Q: I have a 64-residue minibinder designed against primosomal replication protein N from Burkholderiales.

The target sequence is: MNQVDLTACIAELSPLRYTPAGIPAINFILEHESEVLEAGISRQVKLTIKAVAFGTLAEQAVKLSLGKPFRFTGFLINARTSKGVVFHIQALHPTPQAEQVLNPI

The starting design is: MTFKELQRIADEFDNDYTKENARRVKIASKQFMKEYPGAGEEYAPKLIVADILLIEVLDWLEEN

Here is the predicted structure of the unmutated complex.
């Protein structure tokens, strides 16, 4: 199982581009902040992660407001040209109550 | 070209980032997409995977 569920804000959006077969593609940077329990102790979490979306999801993502939190689901894979991972988005949902929380938990 | 063969070629590239291996991925992904006998492109997961792999390897070749 490789499935990630993350509430984050879009910090940067690239221009929309297209794969050789014509599938829309977009790269973006997600920023997440939350407070979680780890071993019974509250801990502040900050995360910046590269993300990509394809198809209609890419067309949807290009229209999103920067800095507004959304819920993303997808999977992680290794980046080939940099250290770290890329978050491949498979679904996104608006959060109805973005502000009281940097992130829900 | 089978999807399993495409995956092997992609794995070889992921284990050794060379222009030769990248070009093998490029050729294999284009061949798979040309020969794929699947259903409509919008819901052909293997076709989508091959197309994504192709744009990724093209990006890699441009940077290296």
């Amino acid at each position: 199982m490789n499935q990630v569920d993350l509430t984050a804000c879009i910090a940067e959006l690239s221009p929309l581009r297209y794969t050789p077969a014509g599938i829309p593609a977009i790269n973006f940077i997600l920023e997440h902040e939350s407070e979680v329990l780890e071993a019974g102790i509250s801990r502040q979490v900050k995360l910046t992660i590269k993300a990509v979306a394809f198809g209609t999801l890419a067309e949807q993502a290009v229209k999103l407001s920067l800095g507004k939190p959304f819920r993303f689901t997808g999977f992680l894979i290794n980046a080939r040209t940099s250290k770290g991972v890329v978050f491949h988005i498979q679904a996104l949902h608006p959060t109805p109550q973005a502000e009281q929380v940097l992130n829900p938990i | 070209m089978t999807f399993k063969e495409l995956q092997r070629i992609a794995d070889e590239f992921d284990n050794d980032y060379t222009k030769e291996n990248a070009r093998r991925v490029k050729i294999a992904s284009k061949q798979f997409m040309k020969e794929y006998p699947g259903a409509g492109e919008e819901y052909a997961p293997k076709l989508i995977v091959a197309d994504i792999l192709l744009i990724e390897v093209l990006d890699w070749l441009e940077e290296n």

How does it sit on the target?

A: Every structure and binding effect described here is computed, not measured. The binder's third helix does most of the touching. Its D51 hydrogen-bonds to the target's T19 and the backbone of A21, and packs against both and I23. Binder residues I48, I52 and L54 rest on the target's I23, F54 and P20, respectively. The binder's I55 lies against target R17 and T19, and its D59 forms a salt bridge with that arginine.

Another cluster surrounds R80, in a target loop. The binder's D14 and E56 form salt bridges with it, while its F13, Y17 and W60 pack against it, with W60 also reaching target T81. From helix 2, binder M33 touches target A21.

Q: With that as the current lead, what does D51Y/L54M do?

A: Predicted binding is far weaker. The variant cannot be placed reliably, so its contacts are unknown. Tyrosine is much bulkier than aspartate and probably cannot reproduce the hydrogen bonds to target T19 and A21, while methionine changes the side chain that meets P20. Either helix 3 substitution could be responsible.

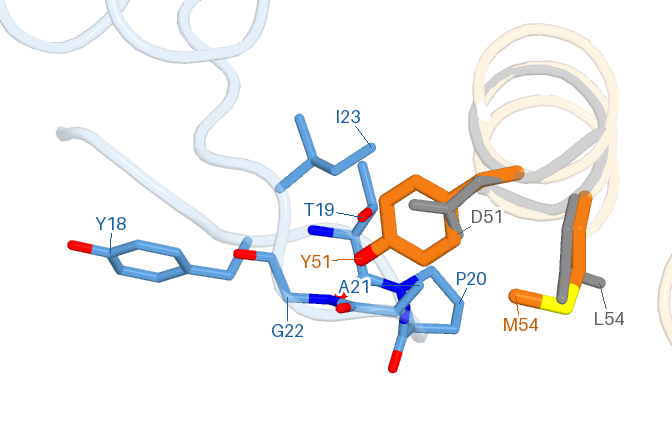
D51Y/L54M is laid onto the earlier pose, with old side chains gray, new ones orange and target residues Y18 through I23 blue. These views use one predicted model apiece and draw its polar contacts as dashes; a bond that most other predictions lack is treated as absent in the text.

Q: How about D14E/I52V?

A: It ranks far lower, again without a dependable pose. Glutamate keeps the charge that pairs with target R80 but carries it farther from helix 1, and valine removes a carbon from the side chain resting on target F54. Both look conservative, yet either might spoil a close fit.

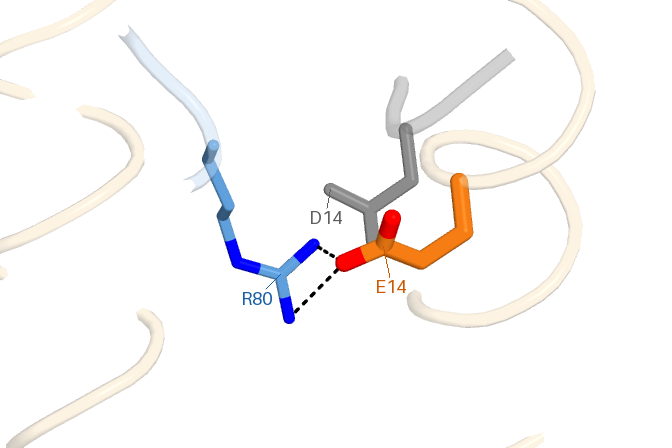
D14E is shown with target R80.

Q: And F13Q alone?

A: This scores far below the current lead. The original ring, in helix 1, lies against target R80, and no trustworthy arrangement emerges with glutamine. An aromatic face suits arginine's flat, charged end and its hydrocarbon stem, so a flexible polar amide is probably a poor replacement.

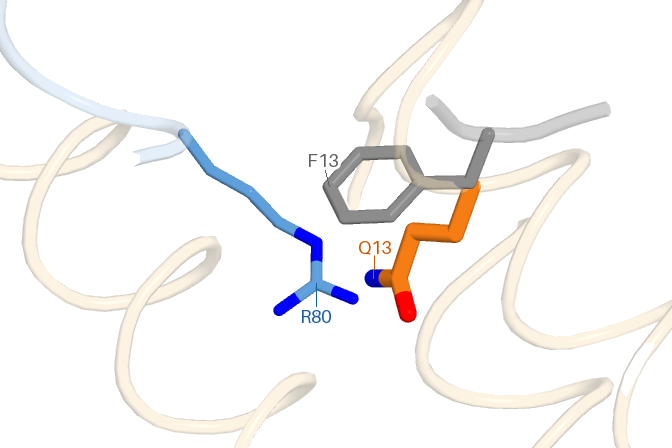
F13Q is overlaid on the earlier pose beside target R80.

Q: What happens with D51E?

A: Predicted binding is much weaker, and the binder's placement becomes uncertain. Since the charge is unchanged, the likely issue is reach: aspartate's hydrogen bonds to target T19 and A21 may leave no room for an extra methylene.

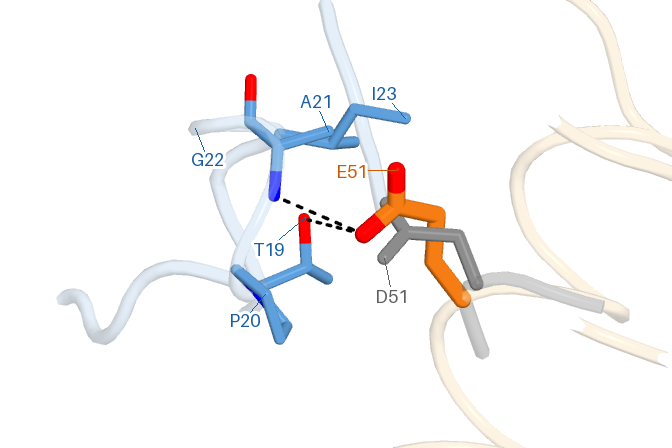
D51E appears with target residues T19 through I23.

Q: What about Y17P?

A: It ranks about level, so the starting design remains the current lead. Tyrosine in this binder loop touches target R80, whereas proline makes no lasting contact. Binder D51 also loses its packing against target I23. Neither contact seems essential.

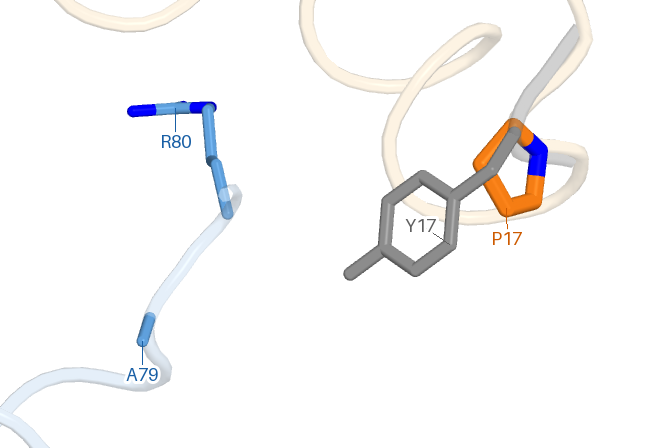
Y17P is drawn with target A79 and R80.

Q: How does Y17W/E56L fare?

A: It ranks lower, with no reliable pose to inspect. Both original residues contact target R80, and leucine cannot replace the salt bridge from E56 in helix 3. That is a plausible cause, given that position 17 tolerates proline, but the bulky tryptophan could also interfere.

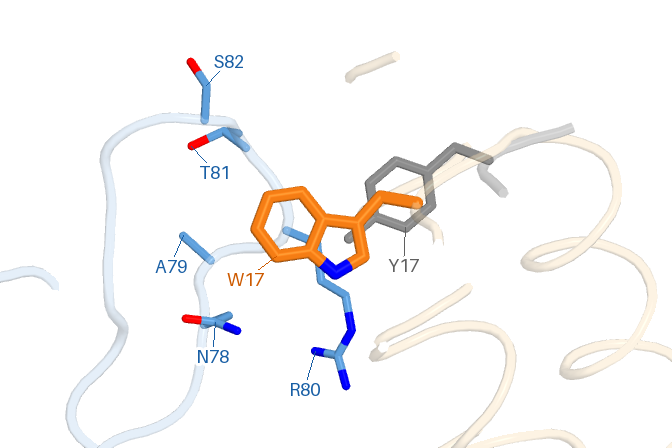
Y17W is shown with target residues N78 through S82.

Q: What does A10L do?

A: Predicted binding is stronger, and this variant becomes the current lead. Alanine in helix 1 has no persistent target contact, and leucine only grazes target R80. The larger hydrophobic side chain may support the binder's packing near that arginine, though so light a contact does not fully explain the gain.

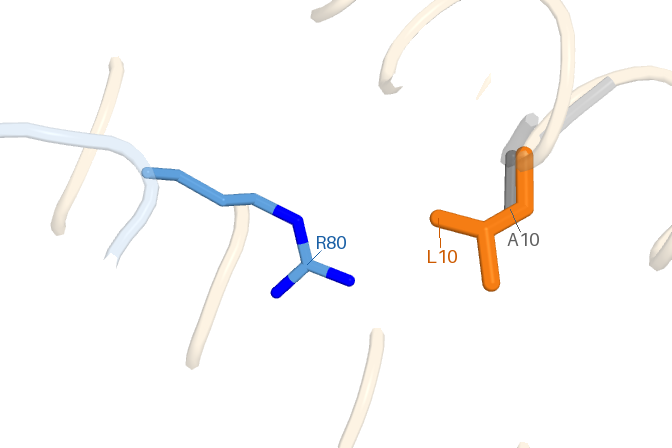
A10L appears beside target R80.

Q: On top of A10L, what about V49T/I55F?

A: It scores above the current lead, and both helix 3 substitutions carry forward. Where isoleucine meets target R17 and T19, phenylalanine also reaches Y18, P20, A25 and F54. Position 49 has no regular target contact before or after, and binder D51 loses its packing on target I23. A broad ring covering more of this mostly strand-built surface is an attractive explanation, but no variant separates it from V49T.

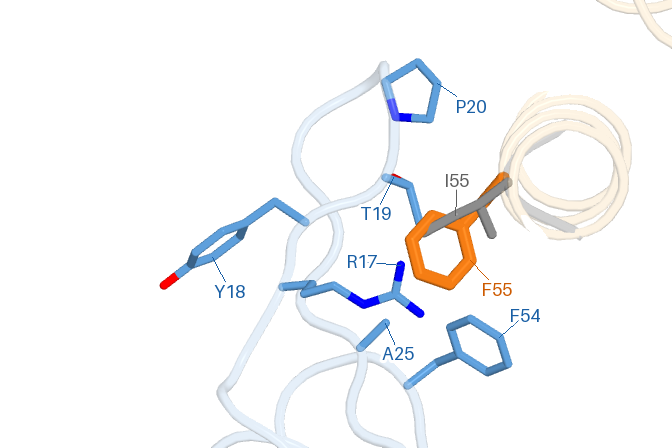
I55F is shown among target R17, Y18, T19, P20, A25 and F54.

Q: How does I27E compare?

A: Predicted binding is essentially unchanged, and the substitution is not kept. Neither isoleucine nor glutamate at this helix 2 position engages the target, which may be why adding a charge matters so little.

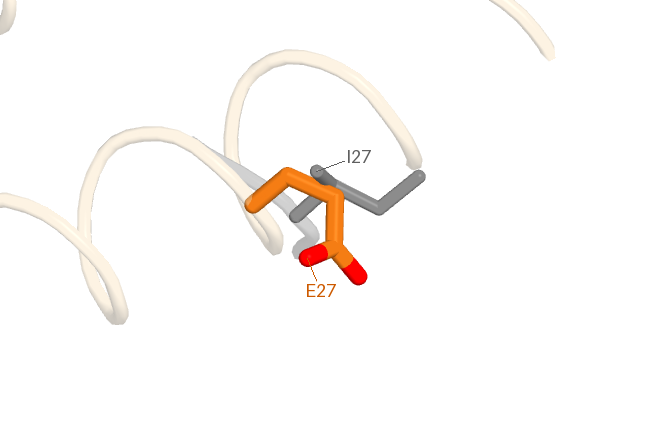
I27E is shown with no target residue near enough to draw.

Q: And Y17F?

A: It ranks alongside the current lead, which stays. Phenylalanine packs against target R80 as tyrosine does, suggesting that the hydroxyl on this loop residue contributes little.

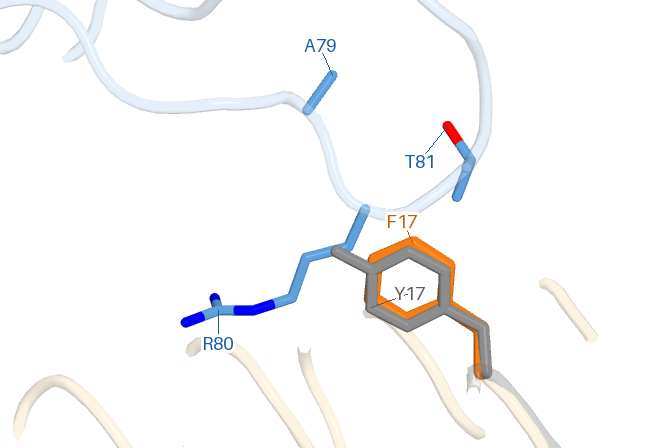
Y17F appears with target A79, R80 and T81.

Q: What about K26E?

A: It scores about the same and is left behind. The substitution reverses a charge on helix 2, but neither side chain has a consistent partner on the target.

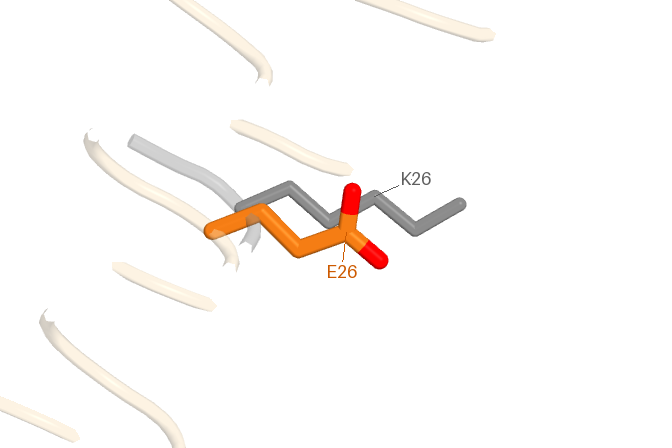
K26E is pictured with no target residue within drawing range.

Q: What comes of P37A?

A: It ranks higher and becomes the current lead. This binder loop position holds no stable target contact with either residue, so the contacts do not explain the result. Removing proline's backbone constraint might let the loop settle differently, but that is conjecture.

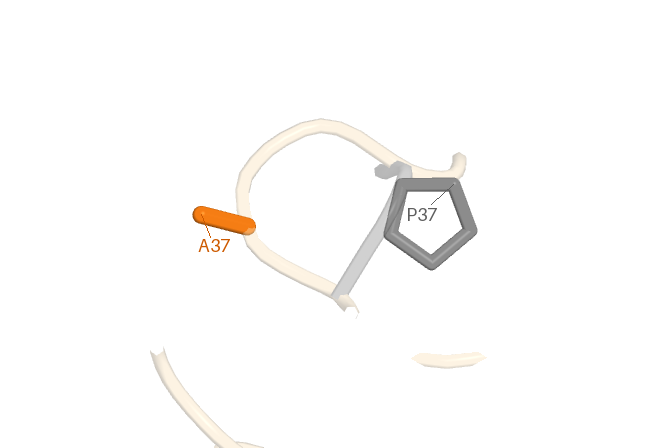
P37A is shown with the old binder laid onto the new pose and no target residue close enough to draw.

Q: And K26E, now with P37A in place?

A: Again predicted binding holds level, so lysine stays. Even with the altered loop, neither residue at this helix 2 position engages the target.

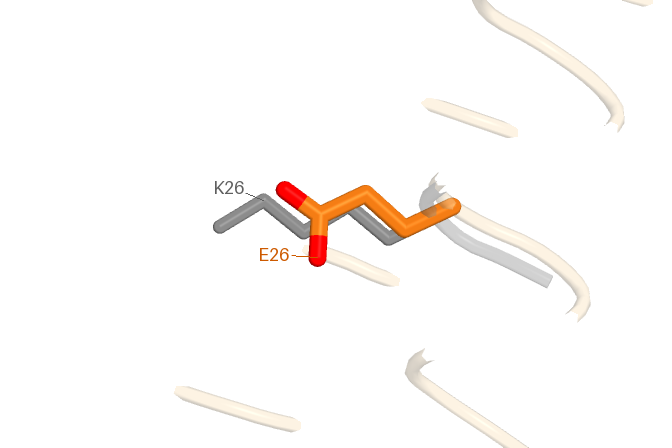
K26E is shown again, with no target residue close enough to include.

Q: How does F13Y do?

A: It scores below the current lead. Tyrosine still packs against target R80 from helix 1, so no lost contact accounts for the drop. The added hydroxyl may be awkward to accommodate. Together with F13Q, this suggests a preference for a nonpolar ring here, although the same hydroxyl makes little difference at binder position 17.

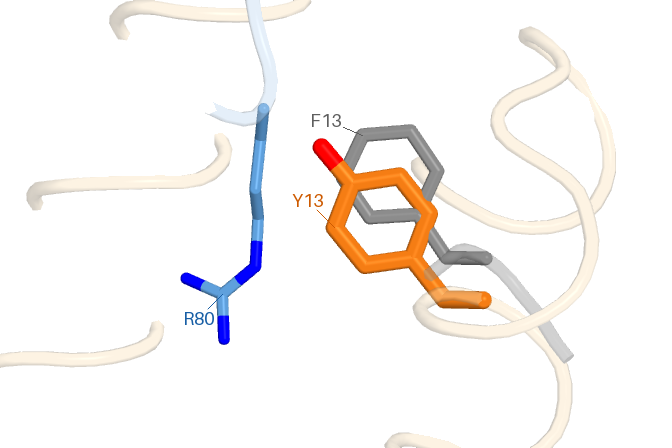
F13Y is drawn next to target R80.

Q: What about I27T?

A: The ranking is about even, and isoleucine is retained. Threonine, like glutamate before it, finds no target partner from this part of helix 2. Binder D51 loses its packing against target T19 at no evident cost.

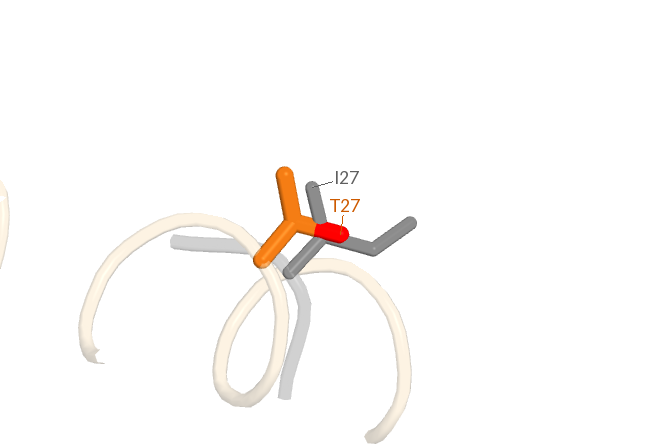
I27T appears with no target residue near enough to show.

Q: What does L54F do?

A: Predicted binding is far weaker. Both leucine and phenylalanine at this helix 3 position rest on target P20, so the contacts alone do not reveal why. The larger, more rigid ring gains no new partner and may fit poorly against the target's loop.

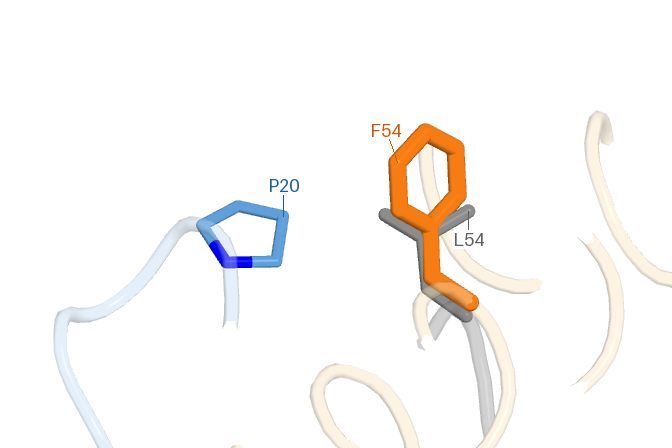
The binder's L54F is shown against target P20.

Q: And D59E?

A: It scores on a par with the current lead and is not adopted. Glutamate in helix 3 keeps the salt bridge to target R17 and adds a hydrogen bond to target N27. Binder E62 also pairs with R17, while binder I48 loses contact with target I23. These changes may offset one another, or the new polar contacts may gain little over contact with water.

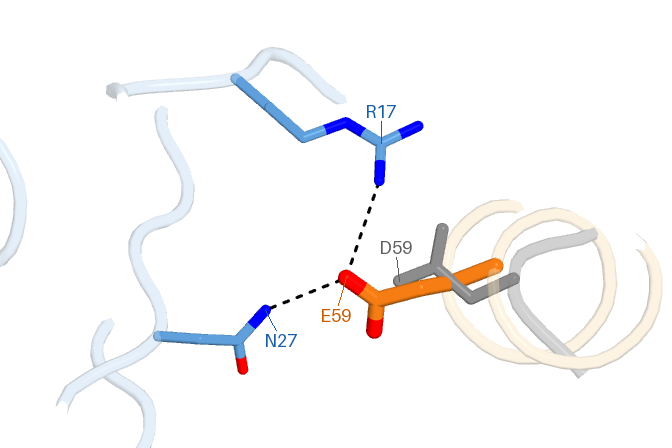
D59E is drawn with target R17 and N27.

Q: How does L53K fare?

A: It ranks lower. Leucine in helix 3 only brushes target R80, whereas lysine puts a positive charge near that positive arginine. Binder D51 also loses its packing on target T19, but I27T tolerates that same loss, making repulsion the likelier cause.

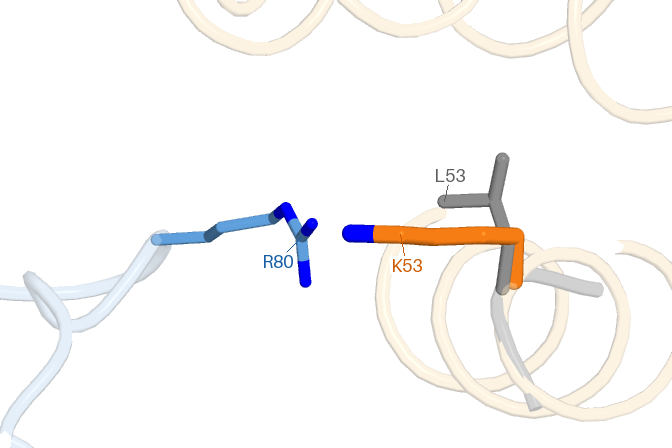
L53K appears near target R80.

Q: Which design ranks highest overall?

A: The one carrying A10L/P37A/V49T/I55F, which ranks far above the start and has a confidently predicted interface.

Its sequence is: MTFKELQRILDEFDNDYTKENARRVKIASKQFMKEYAGAGEEYAPKLITADILLFEVLDWLEEN

It retains the starting salt bridges and the hydrogen bonds from binder D51. Its F55 covers a wider patch, and its W60 now also hydrogen-bonds to the backbone of target R80. The packing of binder M33 on target A21, and of binder D51 on target I23, is gone.

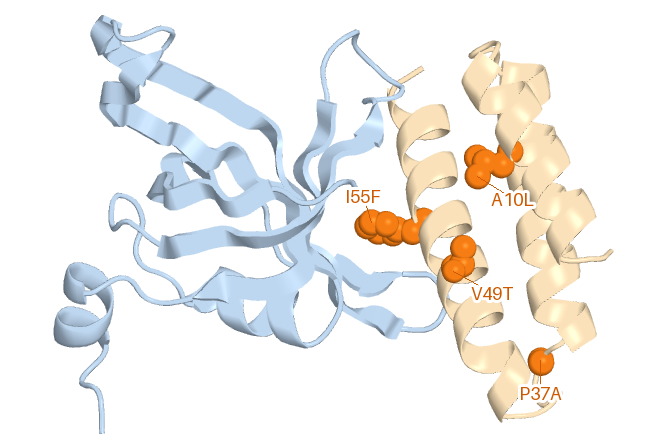
The whole final complex shows the target in pale blue and the binder in pale orange, with side chains that differ from the start as orange spheres.

Q: So what does this target want from a binder?

A: The predictions favor a close fit at two patches. Around the target's R17 to I23 stretch, they favor a short hydrogen-bonding aspartate at binder position 51 and leucine over phenylalanine at 54. A broad aromatic ring at 55 does well, at least alongside T49, and either acidic residue serves at 59. Binder I48 and I52 supply hydrophobic packing, though neither is changed alone.

Around target R80, the favored design offers rings and negative charges: phenylalanine at binder position 13, with D14, E56 and W60, whose separate contributions remain unresolved. Leucine at 10 and alanine at 37 improve predicted binding with little or no direct contact. Positions 26 and 27 tolerate the substitutions tried, and 17 accepts proline or phenylalanine.

The predictions argue against lengthening the binder's side chain at 51, enlarging 54 to a ring, adding polarity at 13, or placing a positive charge beside the target's R80.